Varying a nanobody against a galactoside O-acetyltransferase

The target is a galactoside O-acetyltransferase from Bacillota bacteria, possibly just one domain of the enzyme. The site is a patch of strands and loops that mixes hydrophobic side chains, glycines, and polar and charged groups.

Target sequence: MIGSNFFNLFIRGYNLYLKKVDPIKYAQKIGVSLGTQCRLNGSPEWGSEPWLIQIGNHTEISFDCAFITHDGATWVFREEPRYSKVLRYGKIIIGNNCFIGARSTILPGVTIGDNSIIGAESLVTKDIPAGEIWGGIPARYIGTTTDFAEKCLKETPLYDEKQIKINRRQEIERILNIDCGKEKNSQKVEK

Starting nanobody: DVQLVESGGGLVQPGGSLRLSCAASGFNVRAYSMGWFRQAPGKEREFIGAISWDGSETYYAVSEKGRFTISRDNSKNTLYLQMNSLRPEDTAVYYCAAGMIFNNRFLEDYVKYWGQGTLVTVSS

Predicted complex (target, then binder):
Amino acid sequence: MIGSNFFNLFIRGYNLYLKKVDPIKYAQKIGVSLGTQCRLNGSPEWGSEPWLIQIGNHTEISFDCAFITHDGATWVFREEPRYSKVLRYGKIIIGNNCFIGARSTILPGVTIGDNSIIGAESLVTKDIPAGEIWGGIPARYIGTTTDFAEKCLKETPLYDEKQIKINRRQEIERILNIDCGKEKNSQKVEK
Amino acid sequence: DVQLVESGGGLVQPGGSLRLSCAASGFNVRAYSMGWFRQAPGKEREFIGAISWDGSETYYAVSEKGRFTISRDNSKNTLYLQMNSLRPEDTAVYYCAAGMIFNNRFLEDYVKYWGQGTLVTVSS
């Protein structure tokens, strides 16, 4: 009894540690299939059946995302004899080269095609065609990844590639036309 | 309801050609890569080839290189397999599959939907 409780607490502590320091390793340990070159910004909520989740190569999942692999709403009626044997599980597949925006929720059975972008705080209830951007609650089509890439290319200001690496804050403020707080305040305060 | 329905199977003589079709319904085909597998009697199911969601990339089993051509028509929700120079060892049930390509491979573990299969018999 006492040794079993300590063992369980120790395992829970190790899992919490692993989730924080190596979320990819944690996900693989609990059964999530992840390709290479993925990024996890924190540890998603992988749900009750993480082995039903497959994620391709070079896919990034931002913070606070959740994966729902079964529909727990059957709780409302599954003790009634007519419905006592119902099941609602769904495999979740995320393709290659995708971006899943922060705080998004993916429902059971959803497939997100290659090169797709899910906007932040989205509820994804349907398959997402490859190369498309979807967002919202529930998620709806916004545009194509290619059009977004072209828009980004057109709207990218000139910047100094060396400065963006070594003086990141200052270069970002410069390209956004934000007056340096020190320079602007110095001109107003200093003579 | 999701369906993948293969057609075009049948009896063909060695050296002949056959075109298989797979009609997809009940899901968004543009979310998926698609591929063909086959299973001869008493053998394990084997990969034939796969095609990316937009048709821009194709992948073939080494043994089938040059004889088989995979194509898709997303406007018709249909996958095709053109088979040429058929041999008796090509006799098998041919399966259409929808899933994902990872690492230039279309493994059975990556398949979400399977068709029922169509029988191809190559015999003189």

Nothing here comes from the bench: the structures and all effects on binding are computed predictions. Residues are numbered sequentially along each chain, not by an antibody scheme.

The nanobody meets the site with its binding loops, CDR1, CDR2 and CDR3. Each mutant is made from, and compared with, the best design so far, called the baseline.

The first mutant changes Ser33 to Ala in CDR1, where the serine has no lasting contact with the target. It outperforms the starting design in silico and becomes the baseline. Alanine makes no steady contact either, so the interface contacts do not explain the gain.

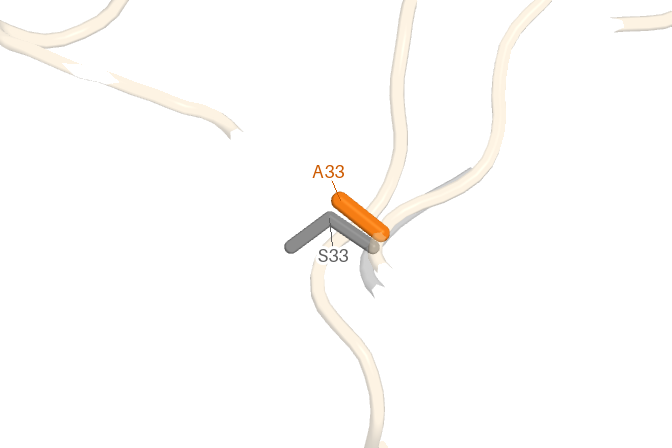
Ser33 to Ala, with no target residue near enough to draw; close-ups show the old side chain in gray, the new in orange and target residues in blue. Only one of the repeated predictions is pictured each time, with dashes for its possible hydrogen bonds; the text follows the consensus of the predictions, so the two can differ.

Next, Ala31 to His in CDR1 comes with Asp109 to Asn in CDR3. Ala31 lightly brushes the target's Thr111, Gly113 and the stretch from Asp127 to Ala130, while Asp109 has a backbone hydrogen bond to target Lys91. The pair underperforms badly in silico, and no reliable binding pose emerges. A histidine ring may crowd the space around Ala31, though either mutation could be responsible.

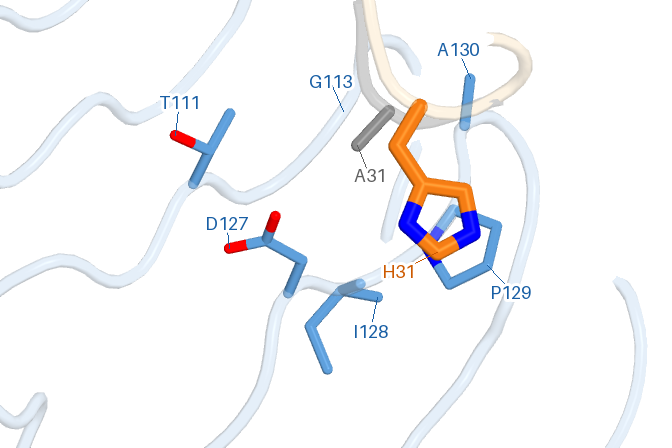
Ala31 to His, overlaid on the baseline pose, with target Thr111, Gly113 and Asp127 to Ala130.

Another mutant combines Trp53 to Ala in CDR2 with Met100 to Gln in CDR3. The tryptophan rests on target Ala130, and the methionine on target Ile93 and Gly95. In silico, this design falls far below the baseline and cannot be placed with confidence. A polar amide may suit Ile93 less well than methionine does, but this mutant cannot separate that from the loss of the ring.

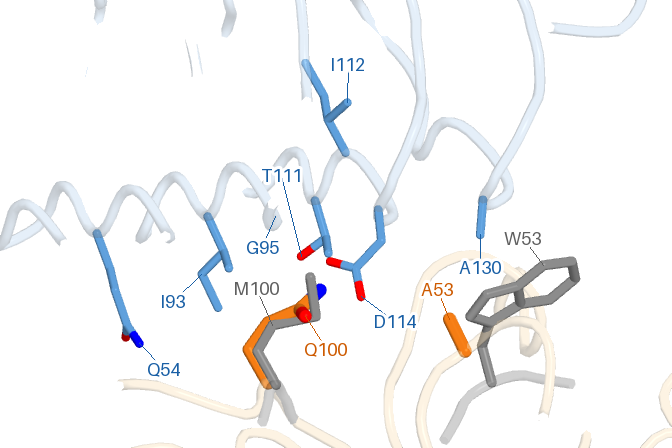
Met100 to Gln and Trp53 to Ala, with target residues including Ile93, Gly95 and Ala130.

Lys112 to His alters a CDR3 residue that lies against target Ile93 and hydrogen bonds to Thr111 and the backbone of Gly109. This single mutation underperforms by a wide margin in silico, leaving the pose uncertain. Lysine offers a long hydrocarbon stem for packing and a charged tip for donating hydrogen bonds, and a short, rigid histidine probably cannot do both jobs.

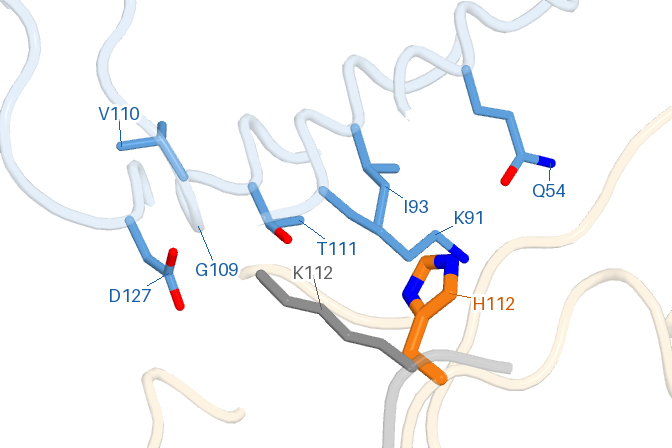
Lys112 to His, beside target Ile93, Gly109 and Thr111.

Ala31 to Leu is paired with Tyr110 to Asn in CDR3. The alanine sits close to the target loop around Pro129, and the tyrosine only grazes target Gln54. The computed result is much worse than the baseline, with no dependable pose. Leucine may be too large for its spot, or the tyrosine may help to shape CDR3.

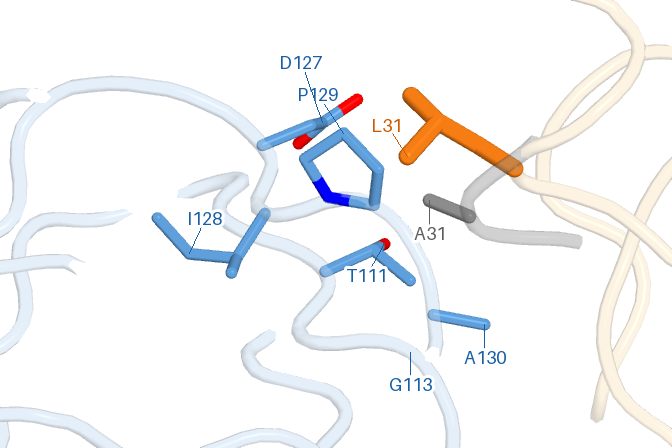
Ala31 to Leu, among target Thr111, Gly113, Ile128 and Pro129.

Ala31 to Tyr puts an aromatic ring in the same close quarters, alongside Ile101 to Tyr at a CDR3 residue with a backbone hydrogen bond to target Asn96. The mutant strongly underperforms in silico and finds no convincing position on the target. A backbone bond can in principle survive a side-chain swap, so added bulk at either position is a plausible cause.

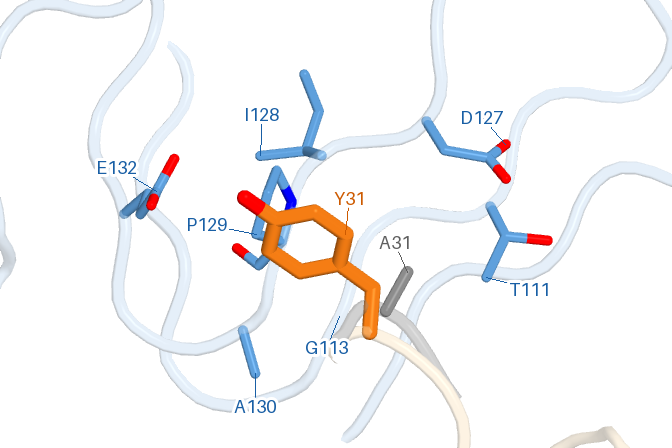
Ala31 to Tyr, overlaid on the baseline pose, near target Thr111, Asp127, Pro129 and Glu132.

Arg30 to Trp in CDR1 arrives with Asn103 to Gln in CDR3. Arg30 leans on target Pro129, shares a backbone-to-backbone hydrogen bond with Ala130 and forms a salt bridge with Glu132. The nanobody's Asn103 hydrogen bonds to target Asn57. Predicted performance drops steeply, and the pose is unresolved. Tryptophan cannot supply the salt bridge, and the longer glutamine may misplace its amide; either could matter.

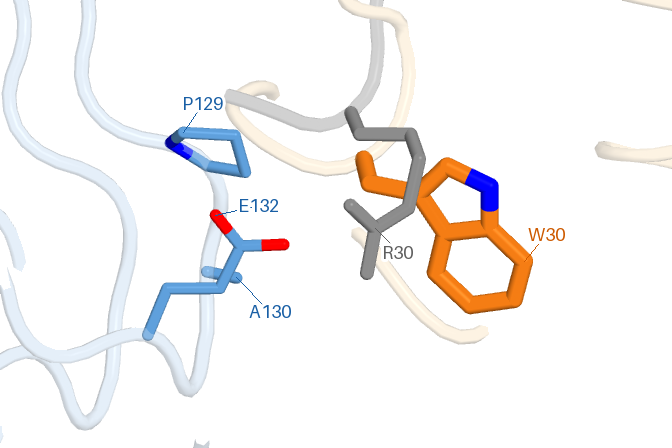
Arg30 to Trp, with target Pro129, Ala130 and Glu132.

Asn103 to Asp and Asp109 to Ser together move a negative charge along CDR3. The old residues hydrogen bond to target Asn57 and, through the backbone, to Lys91, respectively. This mutant outperforms the baseline in silico, and both mutations are carried forward. Both bonds persist. Aspartate may be a better hydrogen bond acceptor for Asn57, but the contacts are unchanged and neither mutation can take sole credit.

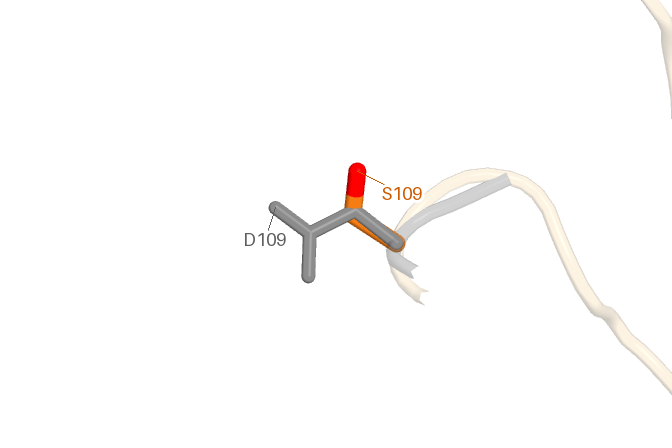
Asp109 to Ser, with no target residue close enough to show.

Trp53 to Ala now appears alone, removing the ring that rests on target Ala130. In silico it outperforms the baseline, so it is kept. Ala53 only skims Ala130, and elsewhere the nanobody loses Phe102's packing against target Gly95 and Ser109's backbone bond to target Lys91. Lost contacts do not explain a gain, although less bulk might let the loops settle more comfortably. The result also points to Met100 to Gln as the likelier problem in the earlier pairing.

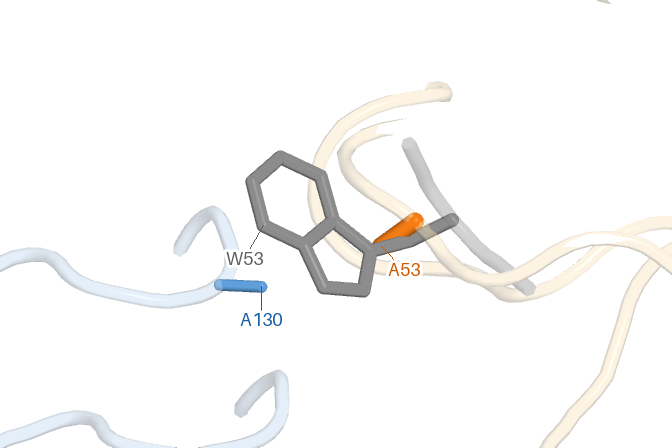
Trp53 to Ala, next to target Ala130.

Met100 to Arg replaces a side chain that, in this baseline, lies against target Ile93. The mutant underperforms heavily in silico, with no trustworthy pose. As with glutamine, the likely difficulty is a polar group in a spot that suits a flexible hydrophobic chain, now with the added cost of burying a charge.

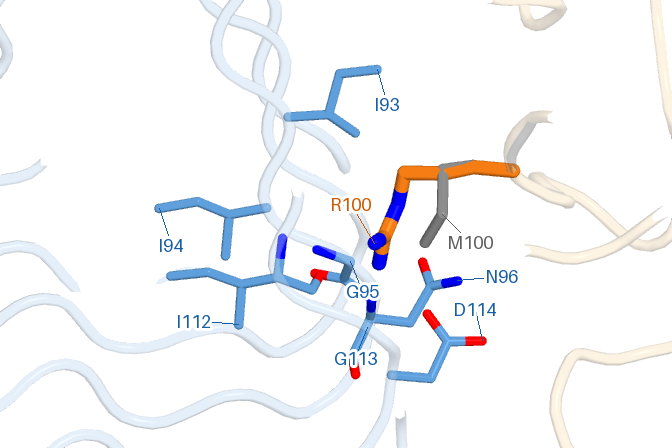
Met100 to Arg, overlaid on the baseline pose, near target Ile93, Gly95, Asn96 and Asp114.

Asp103 to Ser and Lys112 to Asn shorten the partner of target Asn57 and the residue that reaches target Ile93, Gly109 and Thr111. The prediction is far poorer, and the nanobody's placement becomes doubtful. Asparagine lacks lysine's reach and charge, which fits the histidine result, but the serine may contribute too.

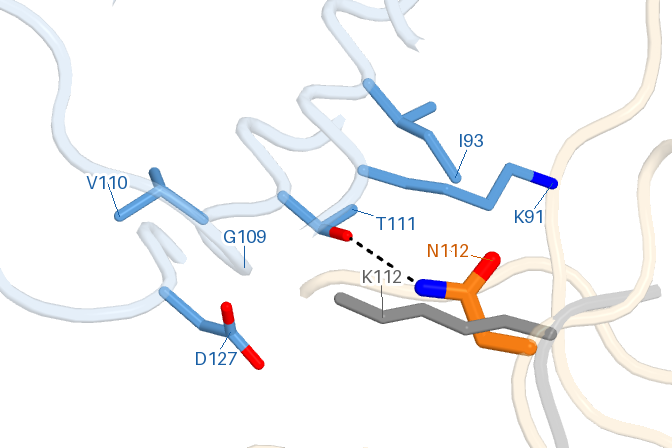
Lys112 to Asn, with target Ile93, Gly109 and Thr111.

Asn28 to Phe changes a CDR1 residue now in glancing contact with target Asp127 and Pro129, while Asp103 to Asn restores the original partner of target Asn57. Together they underperform sharply in silico and yield no clear pose. Earlier baselines dock with Asn103, so the bulky phenylalanine is the stronger suspect, though it is not tested alone.

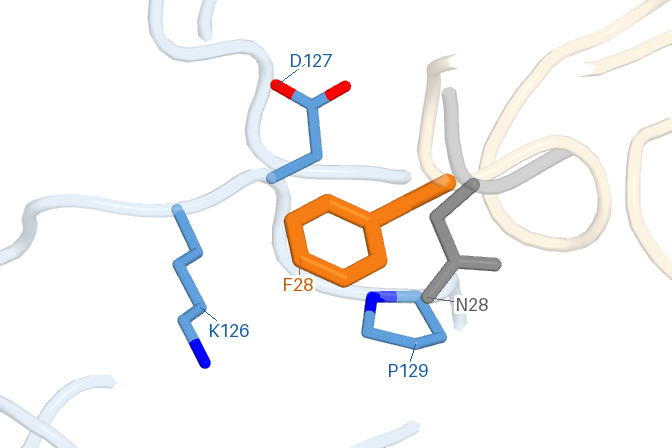
Asn28 to Phe, overlaid on the baseline pose, beside target Lys126, Asp127 and Pro129.

Arg105 to Lys exchanges positive side chains at a CDR3 position with no stable target contact. It performs about level with the baseline in silico and is not kept. The lysine does not engage the target either, which probably explains the indifference.

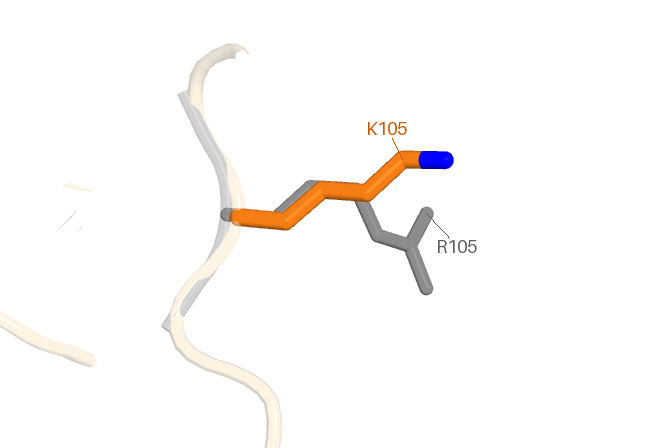
Arg105 to Lys, with no target residue within drawing distance.

Glu57 to Lys reverses a charge in the nanobody's CDR2, again at a residue without a steady partner on the target. The computed outcome is essentially unchanged, and the baseline stays. Lys57 picks up no lasting contact, suggesting that charge here matters little to the interface.

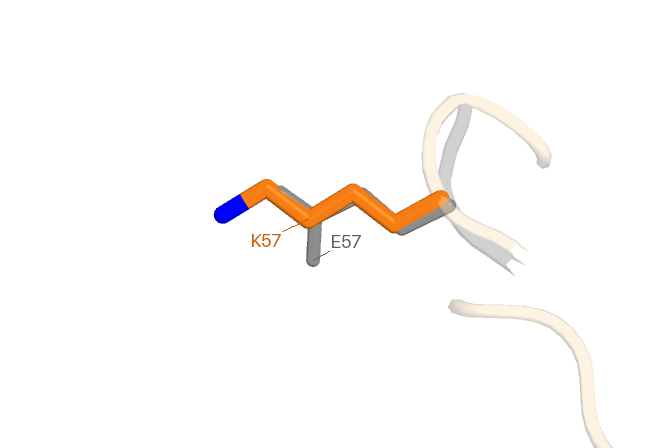
Glu57 to Lys, with no target residue near enough to appear.

Tyr32 to Trp in CDR1 is combined with Phe102 to Glu in CDR3. Tyr32 both packs against and hydrogen bonds to target Thr111 and Asp127, while Phe102 lies across target Gln54, Gly56 and Asn96. This mutant greatly underperforms in silico, without a credible pose. Tryptophan is larger and lacks the tyrosine hydroxyl, and glutamate puts a charge where a flat ring covered the surface. Either could account for the drop.

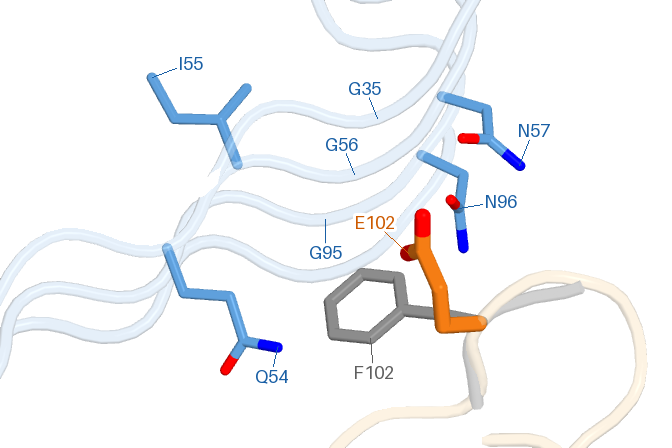
Phe102 to Glu, overlaid on the baseline pose, with target Gln54, Gly56 and Asn96.

Met100 to Tyr and Asp103 to His place rings at the positions touching target Ile93 and Asn57, respectively. In silico the design trails the baseline by a long way, and its pose is unsettled. Tyrosine may be too broad and stiff to fit as methionine does, and histidine may disturb the hydrogen bond, but the effects cannot be separated.

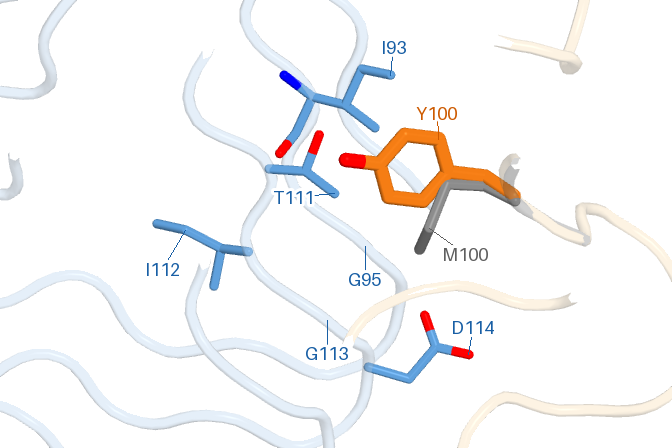
Met100 to Tyr, overlaid on the baseline pose, near target Ile93, Gly95 and Gly113.

Ser109 to Thr adds a methyl group to a residue that just brushes target Gln54 and Lys91. The mutant roughly matches the baseline in silico, so serine remains. Threonine makes the same faint contacts, and there seems to be room for the methyl without anything to gain from it.

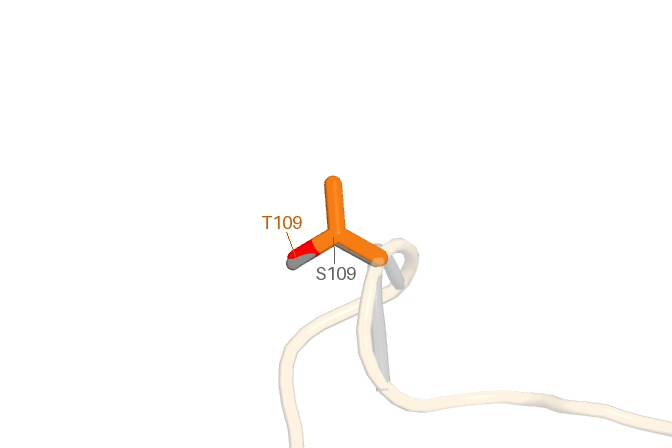
Ser109 to Thr, with no target residue close enough to draw.

Phe27 to His and Ala31 to Glu both fall in CDR1. Phe27 grazes target Asp127, and Ala31 still sits lightly against target Thr111, Gly113 and Asp127 to Ala130. The mutant underperforms severely in silico and has no reliable pose. Glutamate would bring bulk and a negative charge close to Asp127, while losing the phenylalanine might unsettle the nanobody's own loop.

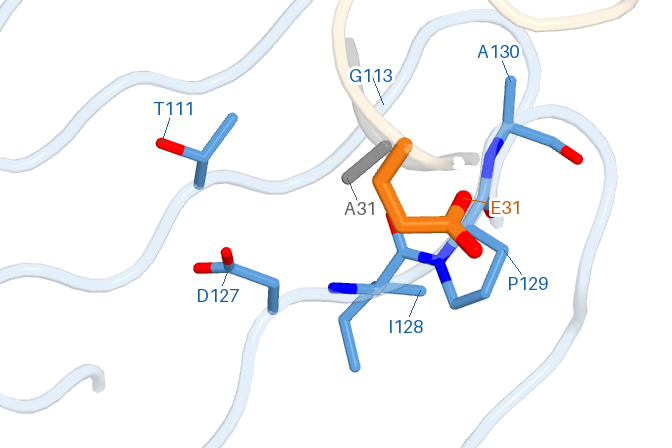
Ala31 to Glu, among target Thr111, Gly113, Asp127 and Pro129.

The best design overall carries Ser33 to Ala, Trp53 to Ala, Asn103 to Asp and Asp109 to Ser. It far outperforms the starting nanobody in silico, and its interface is predicted with moderate confidence.

Final nanobody: DVQLVESGGGLVQPGGSLRLSCAASGFNVRAYAMGWFRQAPGKEREFIGAISADGSETYYAVSEKGRFTISRDNSKNTLYLQMNSLRPEDTAVYYCAAGMIFDNRFLESYVKYWGQGTLVTVSS

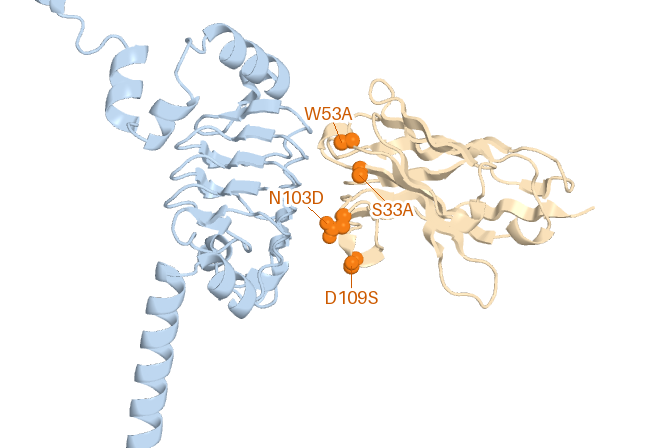
The whole final complex, with the target in pale blue, the nanobody in pale orange and side chains that differ from the start as orange spheres.

The predictions favor a binder that holds this site through CDR1 and CDR3. In CDR1, that means a long, positive Arg30 to lie on target Pro129 and pair with Glu132, and Tyr32, whose ring and hydroxyl suit target Thr111 and Asp127. Between them, a small residue looks preferable at position 31: every larger replacement fares far worse, although each comes with a second mutation.

In CDR3, single mutations give the clearest support to a flexible, hydrophobic Met100 against target Ile93, and to a long, positive Lys112 reaching target Gly109 and Thr111. The modelled interface also uses a backbone bond from Ile101 to target Asn96, the flat ring of Phe102 over target Gln54, Gly56 and Asn96, and a short hydrogen bond acceptor at position 103 facing target Asn57, with aspartate favored when accompanied by Ser109.

Outside this core, the predictions prefer alanine to the original residues at nanobody positions 33 and 53, and are indifferent to lysine at 57 or 105. What they suggest avoiding is bulk at positions 28 and 31, polar or charged replacements for Met100, and shorter side chains in place of Lys112.